# Swapping side chains on a ferredoxin minibinder

An isoleucine sat in a cysteine-rich loop of the target, a bacterial 4Fe-4S ferredoxin. Together with nearby glutamates and an aromatic patch, it formed the site for a 69-residue, three-helix minibinder. Every structure and outcome here reflects a computed view of the interface, and none was measured in a lab.

Target sequence: MSKRVICKEDVCIGCHLCEINCITAHSSYPHDIWKAFKLQKERPIARVLVEEKGETSFALSCRQCREPECVKSCLTGALRIDPVSGVVVLAQERCIGCWTCIVSCPYGAIRPSGGKRMVAAKCDLCQGIREVPACVAGCPNDALELADGREE

Starting binder: QSESERMREFIEAIRSGSINAAGRAKERELAALFRRLSRELFERIRESEDPDEVISLIRQLMALHAARQ

Structure prediction before any mutation:
């Protein structure tokens, strides 16, 4: 069972820094926020989103579901569970932009990438980029945690 | 004692019933202010096409939340 990022809603204050750090991590300058925002020509979208409801806020990202609806609905096999890491991954080269995964995700954690190609994007736990996801490492209130499936 | 620690202690006092409703109202107002300022800064970061402005806005967003700690 793969790890996932969880948000403690009673600690989150809606600062959006997790979005800034996620954008950085998925840019051409994944370890340099200043270059990512100054030099990146087409800025990637964040795969974590801060939502506000009334007086609360939380950071929404892919829950790395055990039986992911996005994988079940994907027509091309672009979405699959990585057999080694257990992370639900999206191979953009196979994505045809039908948005079925976006509609099927019960948490709204998948979005259009926003670039010129019509492909989806989602959280990948910063696989291949960081051992601790950028959103977790950069949260000033420690509202985000990397948790595994055996939490109590 | 940092402002973030005072915030945490204030919330704990409300939950334990050690502080009145007026104190809880002020805490919610402060949190709402930080949330609104952060949203406004982030929206400007997304919309700006000027890299120097974006860098300045990110510094402001970081400073806003560093002051809370």
């Amino acid at each position: 069972m793969s790890k996932r990022v969880i948000c403690k809603e009673d600690v989150c204050i809606g600062c959006h820094l997790c979005e800034i750090n996620c954008i950085t991590a998925h840019s051409s300058y994944p370890h340099d926020i200043w270059k990512a925002f100054k030099l990146q020509k087409e800025r990637p979208i964040a795969r974590v989103l801060v939502e506000e409801k009334g007086e609360t806020s939380f950071a929404l990202s892919c829950r790395q579901c055990r039986e992911p609806e996005c994988v079940k609905s994907c027509l091309t096999g672009a979405l699959r569970i990585d057999p080694v890491s257990g992370v639900v991954v999206l191979a953009q080269e196979r994505c045809i932009g039908c948005w079925t995964c976006i509609v099927s995700c019960p948490y709204g954690a998948i979005r259009p990438s926003g670039g010129k190609r019509m492909v989806a994007a989602k959280c990948d736990l910063c696989q291949g980029i960081r051992e601790v996801p950028a959103c977790v490492a950069g949260c000033p209130n420690d509202a985000l945690e990397l948790a595994d499936g055996r939490e109590e | 004692q940092s402002e973030s620690e005072r915030m945490r202690e204030f919330i704990e006092a409300i939950r334990s019933g050690s502080i009145n409703a007026a104190g809880r109202a002020k805490e919610r107002e402060l949190a709402a202010l930080f949330r609104r300022l952060s949203r406004e800064l982030f929206e400007r970061i997304r919309e700006s096409e000027d890299p120097d402005e974006v860098i300045s806005l990110i510094r402001q967003l970081m400073a806003l939340h560093a002051a809370r700690q």

A script chose the swaps, always in the binder. Each variant was built on and compared with the working design, the best one up to that point.

## Valine in place of Ala67

Ala67, in the binder's tail, had no steady contact with the target. The variant was a better predicted binder and became the working design. Valine rested against the target's Pro140, suggesting that its extra methyl groups reached a nonpolar ring that alanine could not.

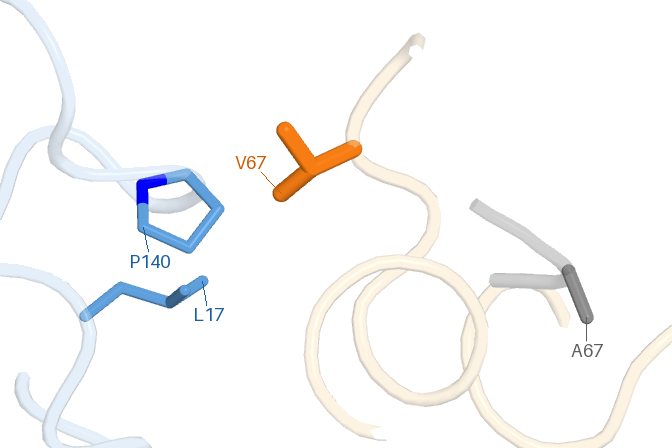
Valine (orange) in place of Ala67 (gray), with target Leu17 and Pro140 (blue) and the old binder laid onto the new pose. Only one of the repeated predictions is pictured each time, with dashes for its possible hydrogen bonds; some don't hold up in repeat predictions, and the text doesn't count them.

## Methionine in place of Ser38, leucine in place of Arg39

On helix 2, Ser38 lay against the target's Cys15, and Arg39 formed a salt bridge with its Glu52. The pair of swaps was predicted to destabilize the complex severely. No reliable pose emerged, so the new contacts were unknown. Crowding at position 38, loss of the charge pair, or both could have been responsible.

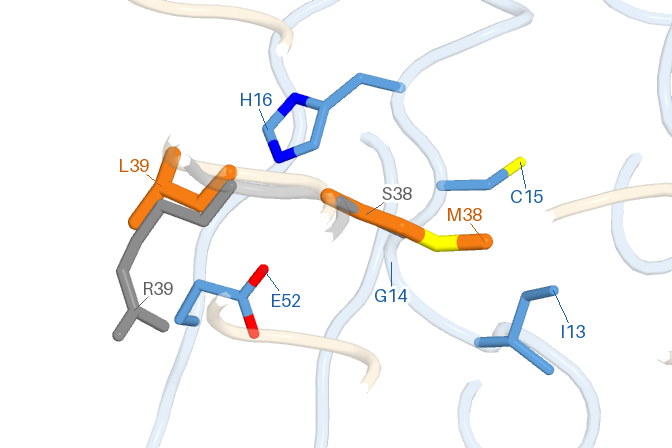
Methionine and leucine in place of Ser38 and Arg39, with target Ile13, Gly14, Cys15, His16 and Glu52.

## Glutamine in place of Arg8, arginine in place of Ser38

Arg8, on helix 1, hydrogen-bonded to the backbone of target Pro140, while Ser38 touched target Cys15. This was a far poorer predicted binder. Gln8 made no lasting contact. Arg38 stayed on Cys15 and bonded to the backbone of target Ile13, but the binder's Arg35 lost its packing against target Glu52 and Ser57. A bulky neighbor may have displaced it, though the two swaps were not separated.

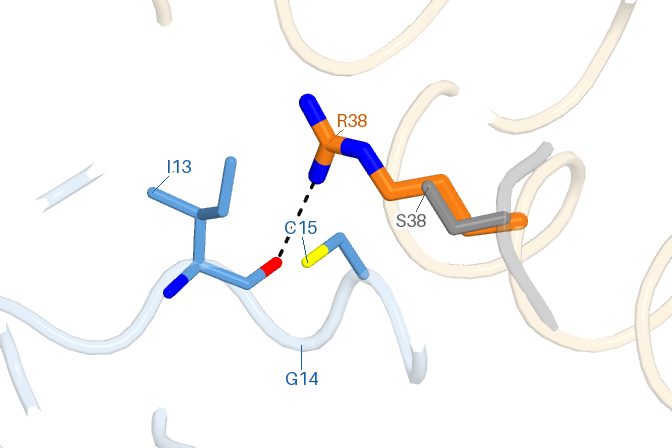
Arginine in place of Ser38, with target Ile13, Gly14 and Cys15.

## Leucine in place of Ile14, glutamate in place of Leu37

Neither Ile14 on helix 1 nor Leu37 on helix 2 consistently touched the target. Together the swaps were predicted to boost binding, and both were kept. Leu14 settled against target Val11, Ile13 and Asn141, while Glu37 stayed out of contact. The binder's Phe10 and Arg15 also engaged target Ile13 and Pro140, respectively. Leucine branches farther from the backbone than isoleucine and may have seated helix 1 better, although Glu37 could have helped indirectly.

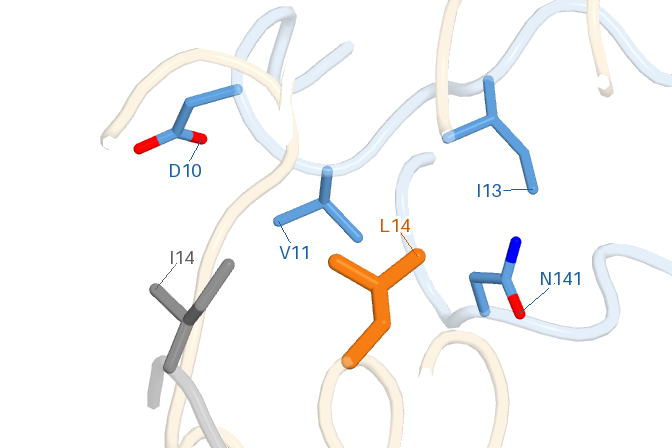
Leucine in place of Ile14, with target Asp10, Val11, Ile13 and Asn141 and the old binder overlaid on the new pose.

## Leucine in place of Ile11, isoleucine in place of Leu30, proline in place of Arg68

Ile11 on helix 1 only grazed target Ile13 and Asn141. Leu30 on helix 2 had no steady partner, nor by this stage did Arg68 in the tail. The combination was predicted to stabilize the complex, and all three swaps were carried forward. The contacts did not explain the gain: Leu11 grazed the same residues, and the other two remained unengaged.

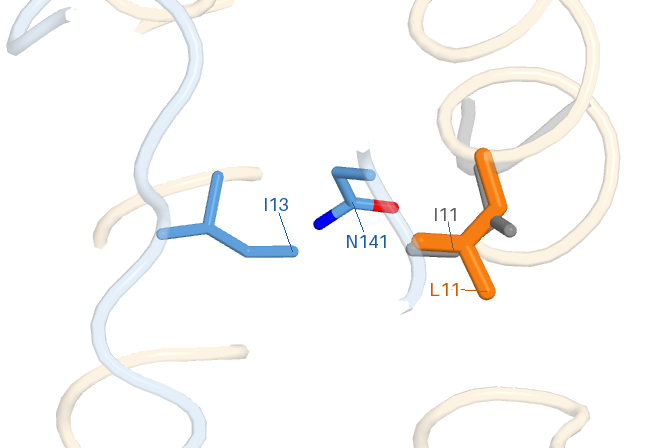
Leucine in place of Ile11, with target Ile13 and Asn141.

## Tyrosine in place of Leu61

Leu61, on helix 3, made a hydrophobic contact with the target's Leu17. This single swap gave a much poorer predicted binder, which could not be placed on the target with confidence. A rigid ring with a polar tip was probably a poor fit for the space that leucine had filled.

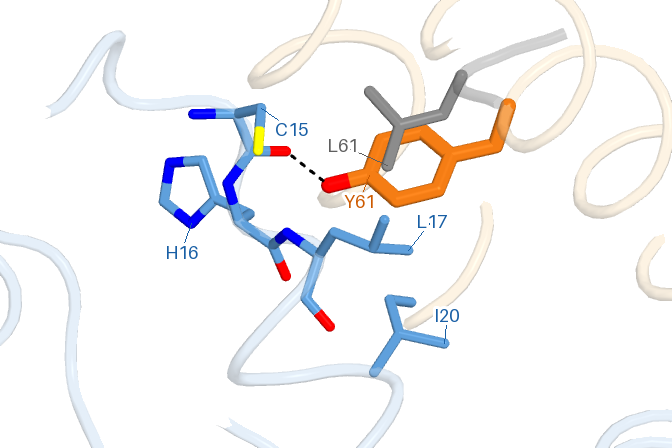
Tyrosine in place of Leu61, with target Cys15, His16, Leu17 and Ile20.

## Tryptophan in place of Arg15

From helix 1, Arg15 lay against target Pro140 and Asn141, hydrogen-bonding to the proline's backbone and to the asparagine. Tryptophan was predicted to diminish binding. It kept only the packing against Asn141. Although the binder's Arg8 gained a bond to that residue, Phe10 and Leu14 came off target Ile13. Arg15's hydrogen bonds had likely helped hold the helix in position.

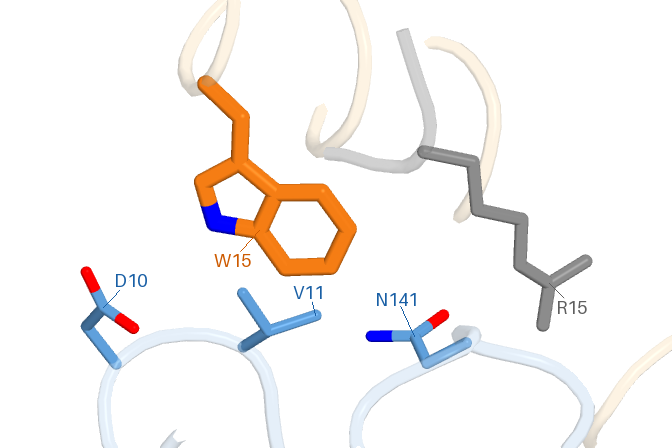
Tryptophan in place of Arg15, with target Asp10, Val11 and Asn141 and the old binder overlaid on the new pose.

## Asparagine in place of Arg35, leucine in place of Met62

Arg35 reached from helix 2 to touch target Ile13, Glu52, Thr56 and Ser57, hydrogen-bonding to Ser57 and the backbones of target Cys12 and Glu55. Met62, on helix 3, met target Trp34. The result was a poorer predicted binder. Asn35 touched only Glu52, whereas Leu62 kept Trp34 and added target Leu17. The lost arginine network seemed the likelier cause.

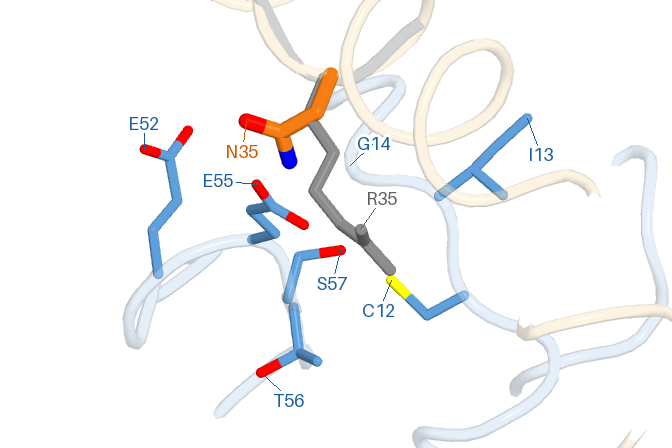
Asparagine in place of Arg35, with target Cys12, Ile13, Glu52, Glu55 and Ser57.

## Methionine in place of Phe10, serine in place of Arg35, tryptophan in place of Ile58

Phe10 leaned on target Ile13, Arg35 linked the target's loop and strands, and Ile58 on helix 3 nestled among target Ile20, Trp34 and Phe37. These swaps were predicted to destabilize the complex greatly, and no trustworthy pose was found. Serine was presumably too short and tryptophan may have been too large, but their effects could not be separated.

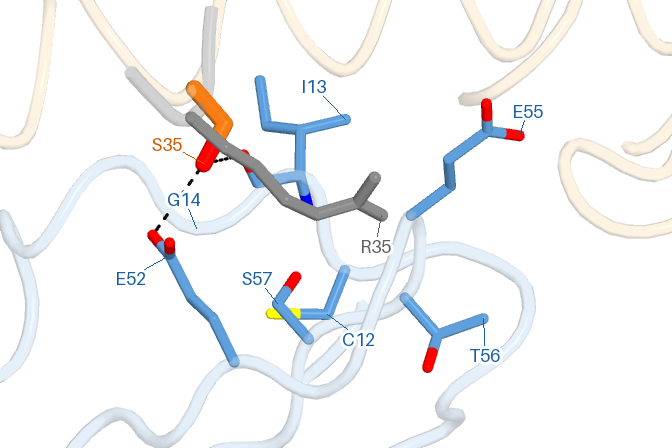
Serine in place of Arg35, with target Cys12, Ile13, Glu52, Glu55 and Ser57.

## Isoleucine in place of Leu14, methionine in place of Arg35, asparagine in place of His65

All three original residues touched target Ile13, each from a different helix, and His65 also met target Cys15. The variant proved a poorer predicted binder. Ile14 lost Ile13, Met35 touched target Glu52 and Glu55 without hydrogen bonds, and Asn65 only brushed the surface. The binder's first loop also released target Asp10, so several losses probably added up.

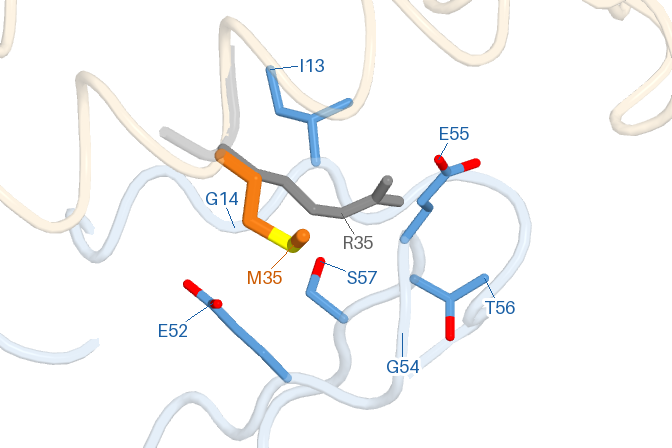
Methionine in place of Arg35, with target Ile13, Glu52, Glu55, Thr56 and Ser57.

## Lysine in place of Asp52

Asp52, near the start of helix 3, formed a salt bridge with the target's Lys38. Reversing its charge left predicted binding about the same, and the swap was not kept. Lys52 found no steady partner. Salt bridges exposed to water often contribute little, which may have been the case here.

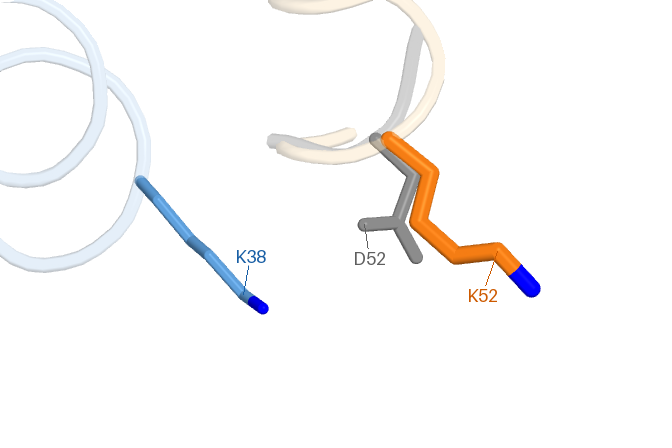
Lysine in place of Asp52, with target Lys38.

## Isoleucine in place of Arg35, asparagine in place of Ile58, leucine in place of Gln69

Arg35 held its hydrogen-bond network, Ile58 sat in the target's aromatic patch, and the terminal Gln69 skimmed target Trp34. The swaps were predicted to diminish binding sharply. The binder shifted, none of the new residues made steady contact, and its Ile55 left target Phe37. Removing a polar anchor and a hydrophobic one together likely left too little to fix the pose.

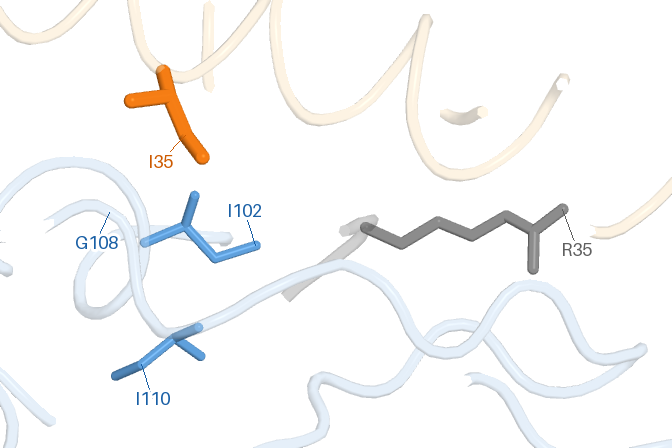
Isoleucine in place of Arg35, with target Ile102, Gly108 and Ile110 and the old binder overlaid on the new pose.

## Asparagine in place of Arg28, lysine in place of Arg35, glutamate in place of Gln60

Arg28 on helix 2 made a salt bridge with target Glu55, whose backbone accepted a bond from Arg35. Gln60 on helix 3 had no steady contact. A poorer predicted binder resulted. Asn28 traded the salt bridge for a hydrogen bond, and Glu60 stayed unengaged. Lys35 kept the Glu55 bond but lost those to target Cys12 and Ser57, hinting that positive charge alone could not replace arginine's forked tip.

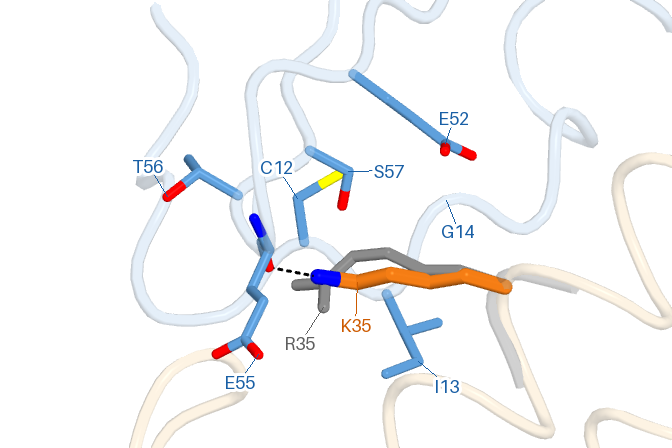
Lysine in place of Arg35, with target Cys12, Ile13, Glu52, Glu55 and Ser57.

## Methionine in place of Ala31, threonine in place of Arg35

Ala31 lightly touched target Ile13, one helical turn from Arg35 and its network. This pairing was predicted to destabilize the complex. Met31 gained nothing from its extra length. Thr35 bonded to the Ile13 backbone and touched target Glu52, but was apparently too short to reach target Glu55 and Ser57.

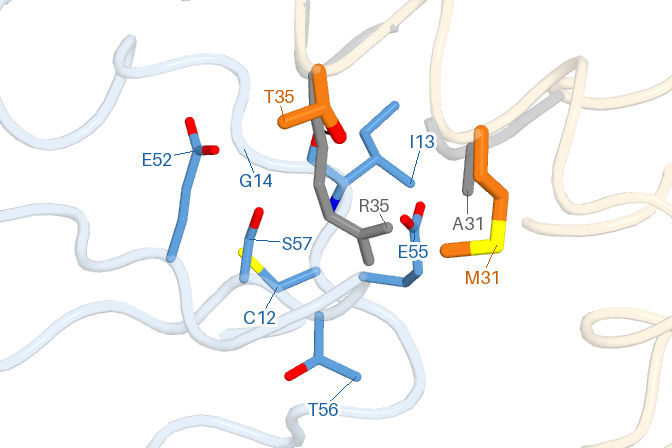
Methionine and threonine in place of Ala31 and Arg35, with target Cys12, Ile13, Glu52, Glu55 and Ser57.

## Lysine in place of His65

His65, late in helix 3, rested on target Ile13 and Cys15. With lysine there, the design was a far poorer predicted binder. The new side chain met target Leu17 and Pro140 instead, and the binder's Phe10 and Leu14 lost contacts. Histidine's compact ring may have fitted the cysteine loop in a way that also supported helix 1.

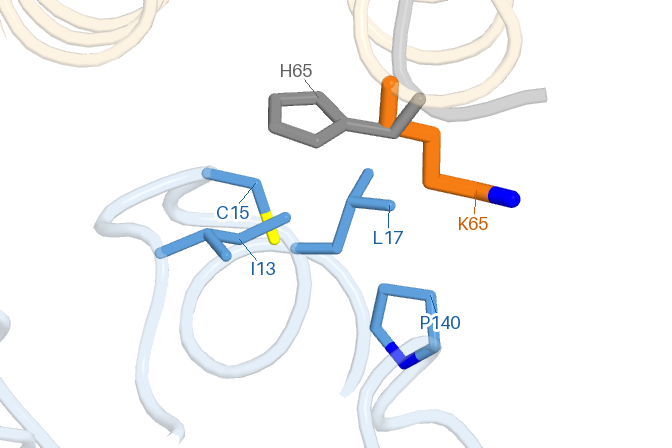
Lysine in place of His65, with target Ile13, Cys15, Leu17 and Pro140.

## Glutamine in place of Leu14

Leu14 was tucked against target Val11, Ile13 and Asn141. The swap was predicted to diminish binding. Glutamine only skimmed target Asp10 and Ile13, and the binder's Arg15 and Asn20 lost contacts too. A polar amide was probably a poor partner for the greasy valine and isoleucine.

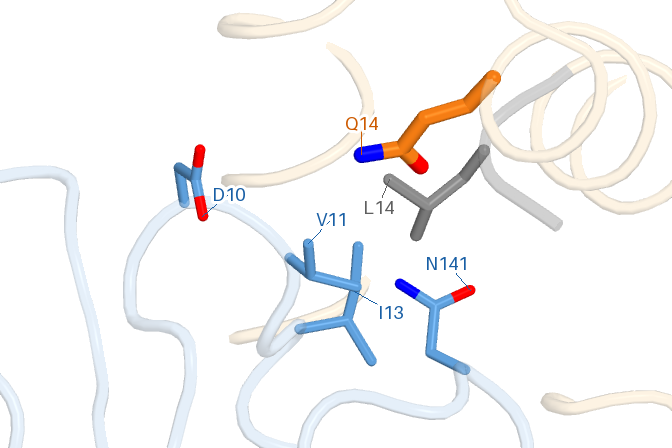
Glutamine in place of Leu14, with target Asp10, Val11, Ile13 and Asn141.

## Tyrosine in place of Ser38

Ser38 sat against the target's Cys15. Tyrosine was predicted to destabilize the complex markedly. It spread across target Ile13, Gly14 and Cys15, and helix 3 gained contacts, but the binder's Leu14 and Arg15 lost part of their grip. The ring may have acted as a wedge, consistent with the earlier variants carrying large residues here.

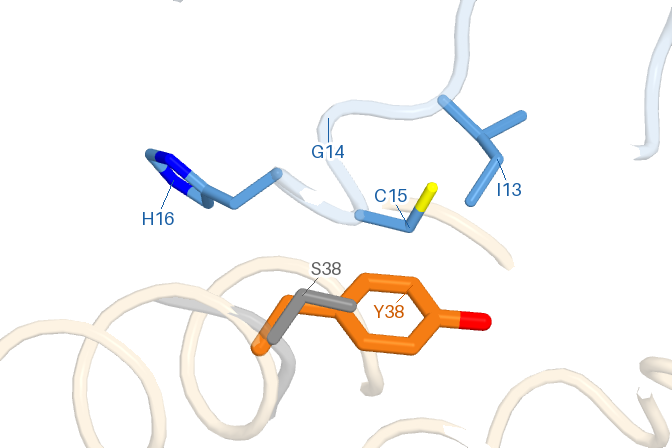
Tyrosine in place of Ser38, with target Ile13, Gly14, Cys15 and His16.

## Glutamate in place of Phe10, tyrosine in place of Leu11, glutamate in place of Asn20

Phe10 pressed on target Ile13, Leu11 grazed it and target Asn141, and Asn20 in the first loop met target Asp10. The trio made a poorer predicted binder. None of the replacements held a contact, and the binder's Leu14 disengaged. Lost hydrophobic packing and repulsion between Glu20 and target Asp10 were both plausible causes.

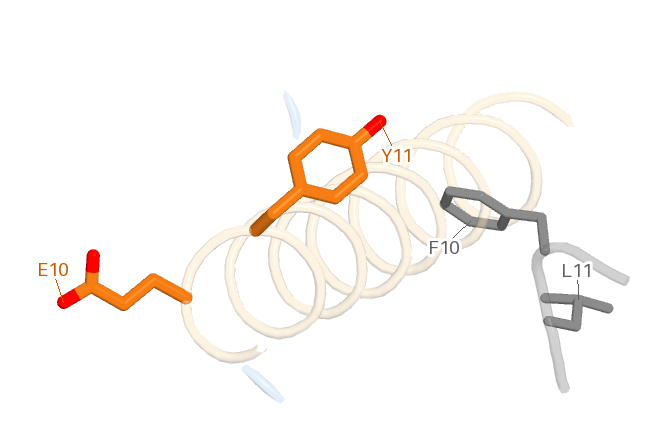
Glutamate and tyrosine in place of Phe10 and Leu11, with the old binder overlaid on the new pose and no target residue near enough to draw.

## Tyrosine in place of Phe10, tyrosine in place of Arg35, leucine in place of His65

Phe10, Arg35 and His65 all converged on target Ile13. Replacing them was predicted to diminish binding greatly. Tyr10 hardly reached that residue, Tyr35 touched only target Gly14, and Leu65 lay on target Cys15 and Leu17. The binder's Leu14 also left Ile13, so the likely cost was the packing around it, along with arginine's hydrogen bonds.

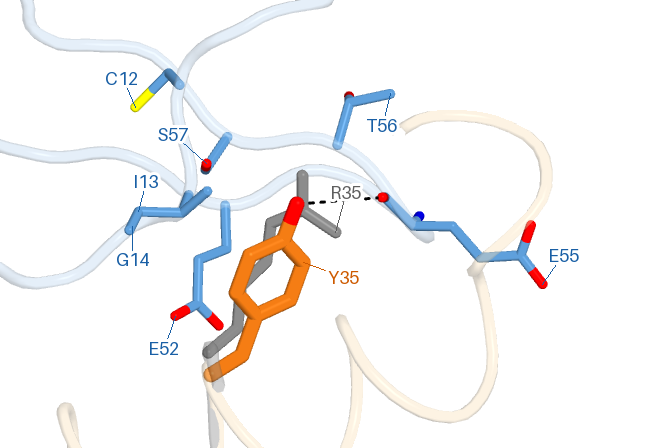
Tyrosine in place of Arg35, with target Cys12, Ile13, Gly14, Glu52, Glu55 and Ser57.

## The resulting design

The best design carried leucine in place of both Ile11 and Ile14, isoleucine in place of Leu30, glutamate in place of Leu37, valine in place of Ala67 and proline in place of Arg68. It was a far better predicted binder than the start, with a confidently modelled interface.

Final binder: QSESERMREFLEALRSGSINAAGRAKEREIAALFRRESRELFERIRESEDPDEVISLIRQLMALHAVPQ

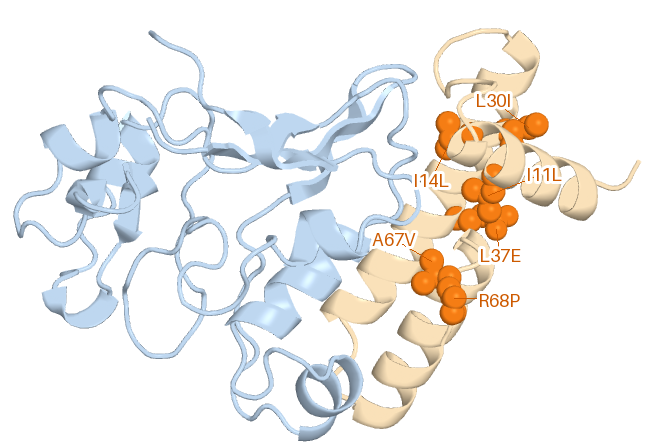
The whole final complex, with the target pale blue, the binder pale orange and the side chains that differ from the start as orange spheres.

## What this target wants from a binder

The predictions favored surrounding the target's Ile13 with the binder's Phe10, Leu14, Phe34, Arg35 and His65. Arginine suited position 35, probably because it could bond to both a loop and a strand of the target. Every variant without it fared worse, though each carried other swaps too. Single swaps supported a nonpolar leucine at 14, a hydrogen-bonding arginine at 15, a small serine at 38, histidine at 65 and valine at 67.

Along helix 3, the favored design set hydrophobic Val54, Ile55, Ile58 and Met62 against the target's Trp34 and Phe37 patch, and Leu61 against its Leu17. The binder's Arg28 and Arg39 paired with target glutamates but were never tested alone, while its Asp52 salt bridge appeared dispensable.

The predictions argued against bulk at binder position 38, a polar amide at 14, tryptophan at 15, tyrosine at 61, lysine at 65 and giving up Arg35.